A tryptophan in a loop near the target's C-terminus is the landmark of this site, and just before it runs a helix lined with arginines and aspartates. The target is a DUF4136 domain-containing protein from a Gemmatimonadota bacterium, and the binder is a helical minibinder of 85 residues.

Target sequence: MTKKVVPLAKFLLALFLVTGCYYATPSSFLGGINSIGIPLPGNQTSEQSVADSLTEASLSAFSQEGRLRIADEEGADAILYLDILSVEDSFHPSAQSVDQYRFSVVVSVEIKAFEGPVLLKQYEATGWGTYEEDAEREQAIGKAVRMVVRDIIDRSTWTKTTPRRPYIPN

Starting binder: DEFYDYLFDLMDKMDPKEIYYVLEYLVKNNFPENIVFLFARKYFRTEDDPVLREKAKKITLEYAKKKGPEAYEMAKAMFEELENQ

Folding the sequences together gives this model.
């Protein structure tokens, strides 16, 4: 019998919050903006390949969403700020199969509208991927950064609506 | 207000067991698919054990099938993405 210990207060708060989501109207993606700029990530680590992979995953995922145009920073409605905080490889032994290593990455994420509100409050996203041999490590990095980007997309779906700026005719 | 900010802050502090219990509750109470799939994706990003991930996938697919063919196809596509990325 698998008995899972769940802190009662945290579980009840989570249930209360998700019940609110049941009755809430889903928001527009990132509050209804039309374009996003994706500058190169900051990188607190020595691994440039992680930054390159994160950039590729970010551009790919936001392009595939199709709801936003990728634009230069100066012309974008909002900017996605990424900063790679740390990476870690850890050993994951297996009793029944080949032992694995786990690559993990932590990325600071924030989305701000141009001269406007914060659309996605700064937070730290984690991604991971497993590999058996060093030659497979780059694929694990790719998987890890795609997890980070998927998390960003998920949160972007639930951002509050940005008020439309009033149109003032000449 | 910042309702969704509080929700995501809480989800970040939840371990895989807690996320699974919420997912199971949402499935059993027939919550809208957008919130169910959100928690299923979060679980897949958090749970290391492929056997436990498969269990969560099964309850989510059964839920989606009851919702209808569009929801079921969305759930299948979601898990293919999660498993192949």
């Amino acid at each position: 019998m698998t008995k899972k210990v769940v802190p009662l207060a945290k579980f009840l708060l989570a249930l209360f919050l998700v019940t609110g989501c049941y009755y809430a109207t889903p928001s527009s993606f990132l509050g209804g903006i039309n374009s996003i700029g994706i500058p190169l990530p900051g990188n607190q680590t020595s691994e440039q390949s992680v930054a390159d992979s994160l950039t590729e995953a970010s551009l790919s995922a936001f392009s595939q969403e199709g709801r936003l145009r990728i634009a230069d920073e100066e012309g974008a409605d909002a900017i996605l700020y990424l900063d790679i905080l740390s990476v870690e490889d850890s050993f994951h032994p297996s009793a029944q199969s080949v032992d694995q290593y786990r690559f993990s990455v932590v990325v600071s994420v924030e989305i701000k509208a141009f001269e406007g509100p914060v659309l996605l409050k700064q937070y730290e996203a984690t991604g991971w991927g497993t590999y058996e041999e060093d030659a497979e490590r780059e694929q694990a990095i790719g998987k890890a950064v795609r997890m980070v980007v998927r998390d960003i997309i998920d949160r972007s779906t639930w951002t509050k609506t940005t008020p439309r700026r009033p149109y003032i005719p000449n | 207000d910042e309702f969704y900010d509080y929700l995501f802050d809480l989800m970040d502090k939840m371990d895989p067991k807690e996320i699974y219990y919420v997912l199971e509750y949402l499935v059993k109470n027939n919550f809208p698919e957008n919130i169910v799939f959100l928690f299923a994706r979060k679980y897949f990003r958090t749970e290391d054990d492929p056997v436990l991930r498969e269990k969560a996938k099964k309850i989510t697919l059964e839920y989606a099938k009851k919702k209808g063919p569009e929801a079921y196809e969305m759930a299948k596509a979601m898990f293919e993405e999660l498993e192949n990325q």

Nothing here is measured in a lab: the structures and the effect of each mutation are computed predictions.

In the starting model, binder Y4, F8, N34, I35 and L38 gather around target W158. Binder R41 and R45 pair with aspartates on the charged helix, while the binder's first two helices also lie against the target's greasy N-terminal stretch. Each design is built on the best one so far, which I'll call the template.

The first design makes Y20Q in helix 2, and against the template it is predicted to bind far more weakly. Neither tyrosine nor glutamine keeps a steady contact with the target, although binder K13 loses a backbone hydrogen bond with target K10. The tyrosine may support the binder's own fold, but the local contacts don't explain the drop.

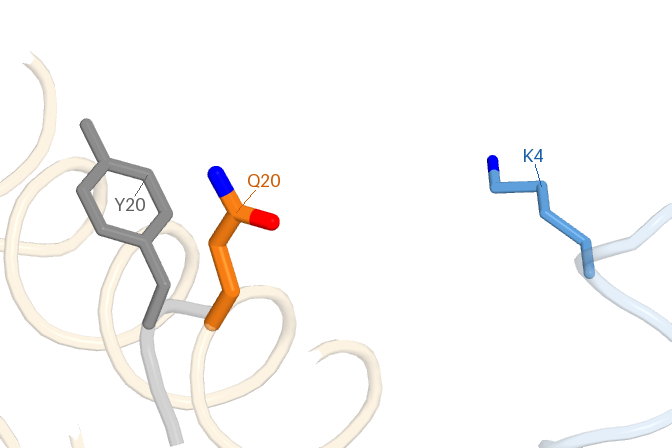
Y20Q with target K4, showing the old side chain in gray, the new one in orange and the target in blue. In every panel, a dashed line is a polar contact in that particular model; the text counts only contacts that most of the models share.

With R53H in helix 4, the modelled binder grips the target better. The arginine only grazes target W128, and the histidine has no lasting partner. Elsewhere, binder D48 now rests against W128 and binder F31 against target V18. The benefit looks indirect, perhaps because a shorter side chain lets the D48 loop settle. R53H goes into the template.

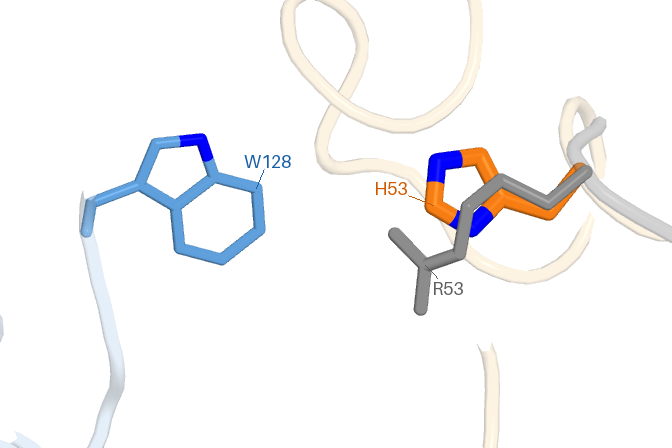
R53H, shown with target W128.

Should L38W be made in helix 3, recognition of the target is expected to stay about the same. Leucine sits against target D154, while the larger tryptophan also reaches target R155 and W158. The binder shifts, picking up contacts at its C-terminus but losing those of its L7 and L10 with target L17 and L13. The gains and losses may cancel, and the template keeps leucine.

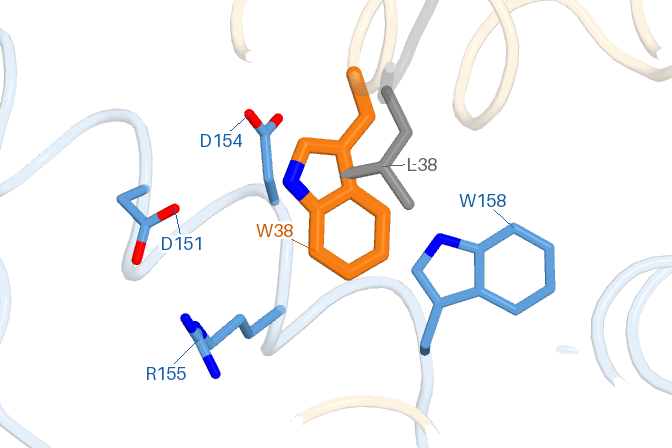
L38W with target D151, D154, R155 and W158.

Next is I35V, also in helix 3, and this variant and the template are predicted to bind about equally. Both side chains lie against target W158. Valine is one carbon smaller but still branched and hydrophobic, which seems sufficient for that contact. The template is unchanged.

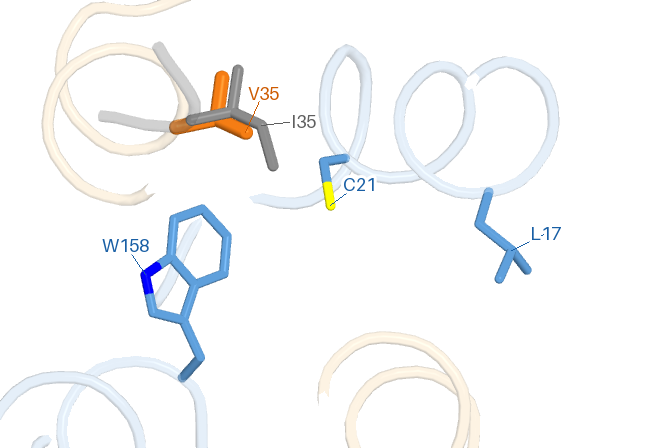
I35V with target L17, C21 and W158.

With D15L, in the loop after helix 1, the computed grip is about the same. Aspartate has no stable partner on the target, and leucine merely brushes target K10. A hydrophobic side chain generally pays when it gets buried, and this position seems to offer little burial. D15 stays.

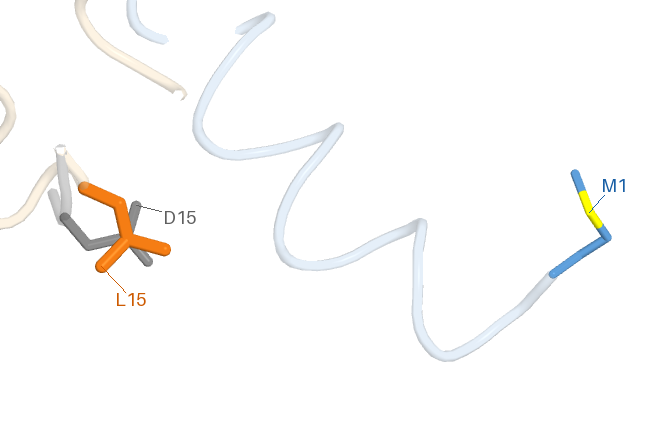
D15L, shown with target M1.

Make V22Y in helix 2 together with R45I in helix 3, and predicted recognition deteriorates sharply. In the template, V22 has no steady target contact. R45, however, makes a backbone hydrogen bond with target W128, lies against target M147 and D151, and forms salt bridges with D151 and D154. The variant cannot be placed reliably, so there are no new contacts to read. Losing the arginine's charge and reach is the obvious suspect, but a bulky tyrosine at 22 could also do harm. Neither is kept.

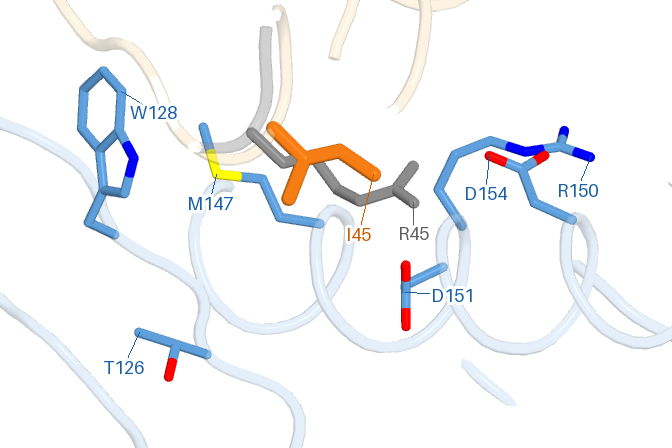
R45I with target T126, W128, M147, R150, D151 and D154.

The design combining F8N and F31K is predicted to bind far more weakly than the template. Binder F8, in helix 1, lies against target R155 and W158, and F31, in the loop after helix 2, touches target V18. With both rings replaced by polar side chains, no dependable binding arrangement emerges. Lost hydrophobic packing is a reasonable inference, though the damage can't be assigned to either mutation alone. Both phenylalanines stay.

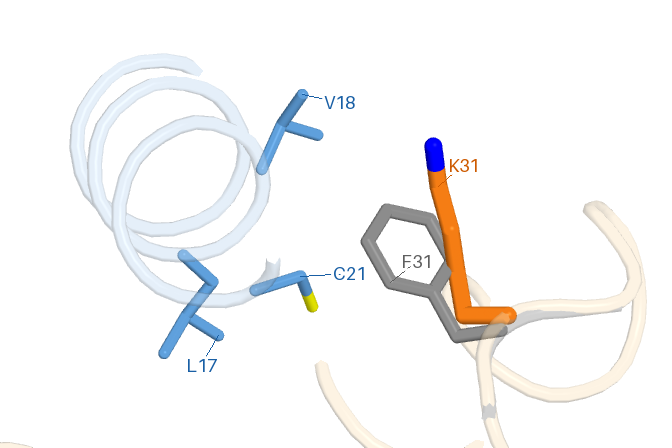
F31K, with the variant laid onto the earlier design's pose, alongside target L17, V18 and C21.

With L82E and N84D, at the end of helix 5 and in the tail beyond it, the binder is predicted to grip better. Neither original residue holds on to the target. D84 now rests on target R146 and forms salt bridges with R146 and R150, while E82 just skims target K143 and R150. Binder E81 gains packing and a backbone hydrogen bond with R150, and binder R41 no longer puts its positive charge beside that arginine. Acids appear to suit this basic patch. D84 has the more visible role, but the two arrive together and both join the template.

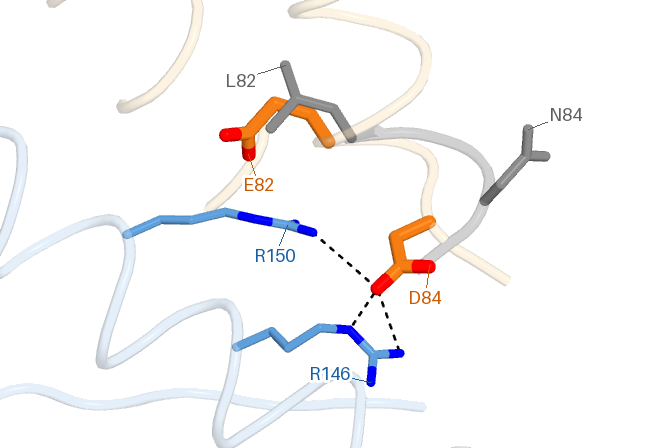
N84D and L82E with target R146 and R150.

Should D1N be made at the binder's N-terminus, modelled recognition continues essentially unaltered. Aspartate lightly touches target K160, and asparagine does the same with K160 and T161. Such a glancing contact at a chain end probably gets little from the charge. The mutation is not carried forward.

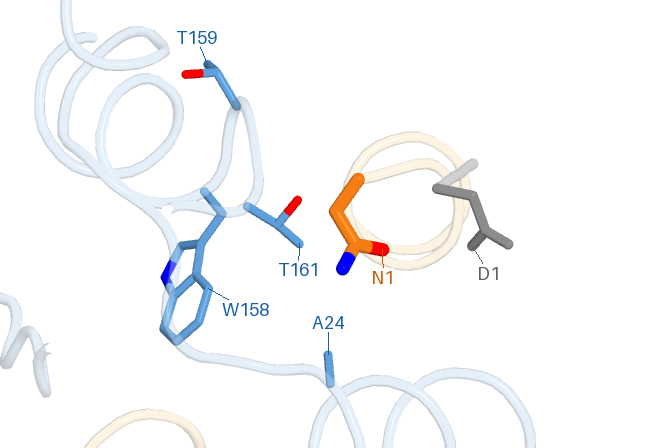
D1N, with the old binder laid onto the new pose, alongside target A24, W158, T159 and T161.

Now take L7W in helix 1 plus N34Q in helix 3: versus the template, computed binding is far weaker. L7 has no steady contact in the template, whereas tryptophan reaches target V18. N34 sits against target W158, but the longer glutamine only grazes it and target A24. Binder E81 also loses its hold on target R150. Either the added bulk or the looser fit at W158 could be unsettling the interface, and both mutations are dropped. Notice that a new hydrophobic contact is no guarantee of a gain.

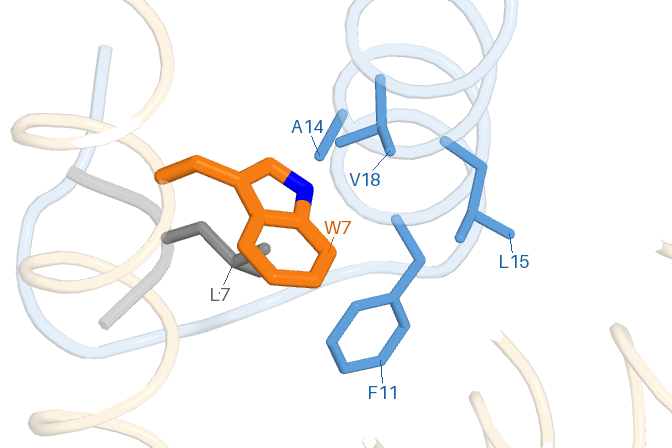
L7W with target F11, A14, L15 and V18.

With Y21K in helix 2 and Y63F in helix 4, the predicted grip is worse. Neither tyrosine steadily engages the target in the template. The lysine comes to lie against target F11, while F63 stays out of contact. Across the interface, binder E81 loses its contacts with target R150, and binder D84 loses its salt bridge with target R146. Those losses may outweigh the gains elsewhere, though which mutation causes them is unclear. The template keeps both tyrosines.

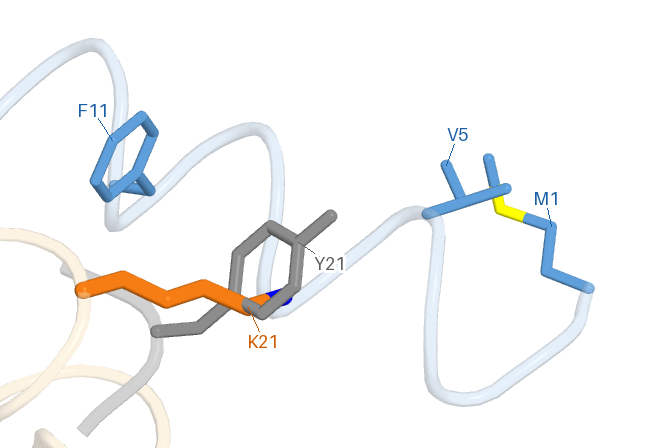
Y21K with target M1, V5 and F11.

Make K55E in helix 4 along with E81Q in helix 5, and recognition is expected to improve. Position 55 has no steady target contact with either residue. Q81 still lies against target R150, though without the backbone hydrogen bond, and binder E82 now packs against R150 and forms a salt bridge with it. One reading is that neutralizing 81 lets its neighbor pair with the arginine. K55E could also help by making the binder more negative opposite a basic surface. Both enter the template.

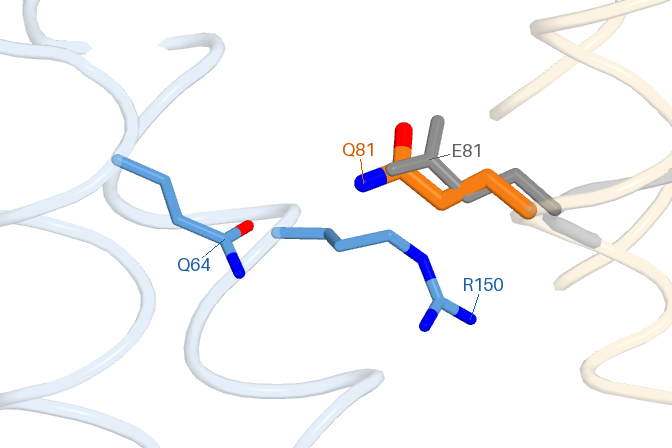
E81Q with target Q64 and R150.

The variant with E33P in helix 3 and D48M in the following loop is predicted to bind about as well as the template. Position 33 holds no target contact before or after. D48 rests on target H92 and W128 and forms a salt bridge with target R102, whereas methionine simply packs against R102 and W128. Nonpolar contact may be making up for the lost ion pair. Neither mutation is adopted.

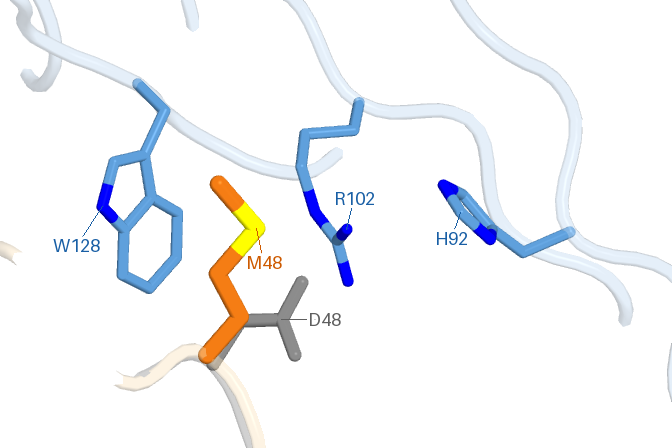
D48M with target H92, R102 and W128.

With Y25I and L26I in helix 2, the modelled binder holds the target about as well as before. The original residues have no steady contacts in the template. In a shifted pose, I25 meets target L12, I26 brushes target L15, and binder F31 also settles on L15. Rearranging contacts along this greasy stretch seems to buy little, so the template stands.

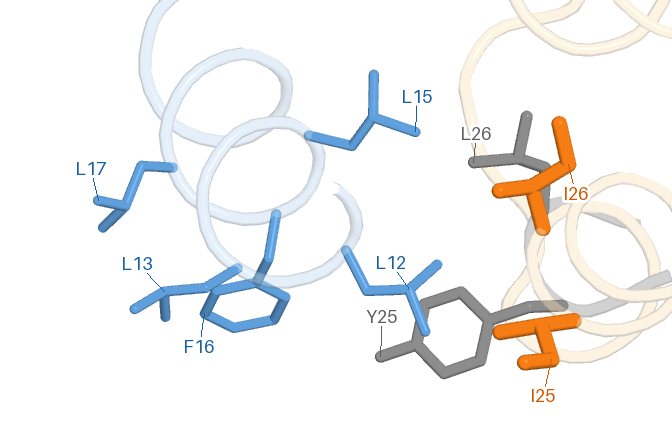
Y25I and L26I with target L12, L13, L15, F16 and L17.

Should Q81D be made in helix 5, predicted recognition deteriorates. Glutamine lies along target R150, but the shorter aspartate hardly reaches it. Packing is also lost between binder R45 and R150, binder D48 and target H92, and binder D84 and target K143. An acid beside an arginine sounds attractive, yet glutamate and glutamine both pack here and aspartate doesn't, which suggests that reach matters more than charge. Q81 stays.

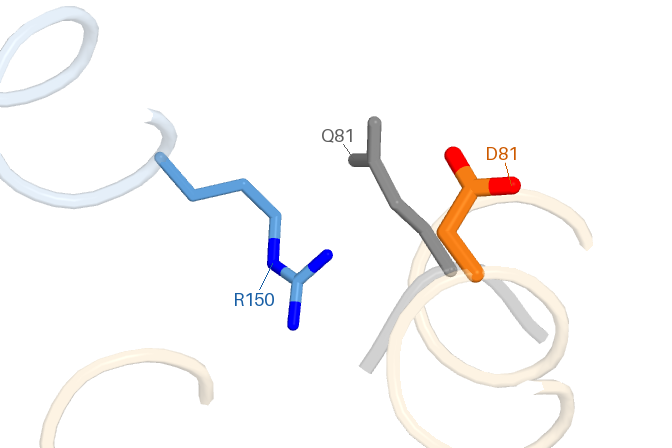
Q81D, shown with target R150.

Set against the template, the design with R41A in helix 3 and E73L in helix 5 is computed to bind more weakly. R41 forms a salt bridge with target D154, which alanine can only graze. Position 73 makes no steady contact either way. Binder Q81 also comes off target R150, and binder D84 loses its bridge to target R146. The missing arginine is the likelier cause, although E73L is not tested separately. Neither is kept.

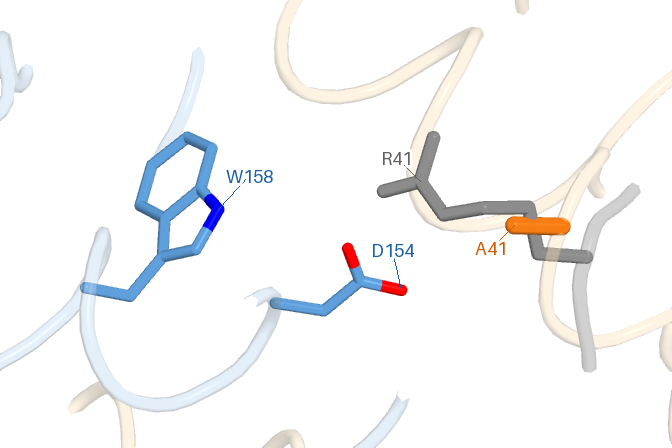
R41A with target D154 and W158.

The best design overall is the template left by K55E and E81Q, which also carries R53H, L82E and N84D. It is predicted to bind far better than the starting binder, and its interface is modelled with confidence.

Final binder: DEFYDYLFDLMDKMDPKEIYYVLEYLVKNNFPENIVFLFARKYFRTEDDPVLHEEAKKITLEYAKKKGPEAYEMAKAMFEQEEDQ

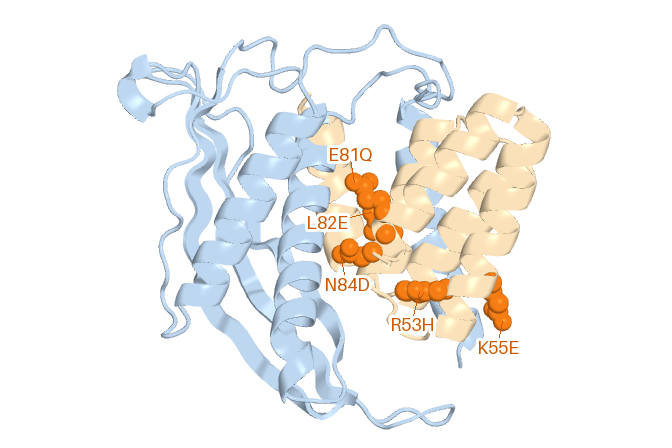
The whole final complex, with the target in pale blue, the binder in pale orange and the side chains that differ from the start as orange spheres.

For this target, the predictions favor a snug, largely hydrophobic cradle for W158, built from binder Y4, F8, N34, I35 and L38. Valine at 35 or tryptophan at 38 is tolerated, without a gain. Around that cradle they favor matched charges: binder R41 and R45 face target D154, while binder D9 and D12 pair with target K121 and R155, respectively. Binder D48 pairs with target R102, though methionine appears acceptable there. At the binder's C-terminus, the preferred arrangement is a long, neutral Q81 against target R150, with acidic E82 and D84 meeting the target's R146 and R150 patch.

The predictions argue against shortening binder position 81 to aspartate, and against Y20Q even though that tyrosine holds no steady target contact. With the caveat that they come from paired mutations, they also discourage removing the arginines at 41 and 45, putting polar residues at 8 and 31, adding bulk at 7, 22 or 34, and combining Y21K with Y63F. Extra contact with the target's greasy N-terminal stretch is no dependable route to better predicted binding, so the priority is to keep W158 covered and the charged helix well matched.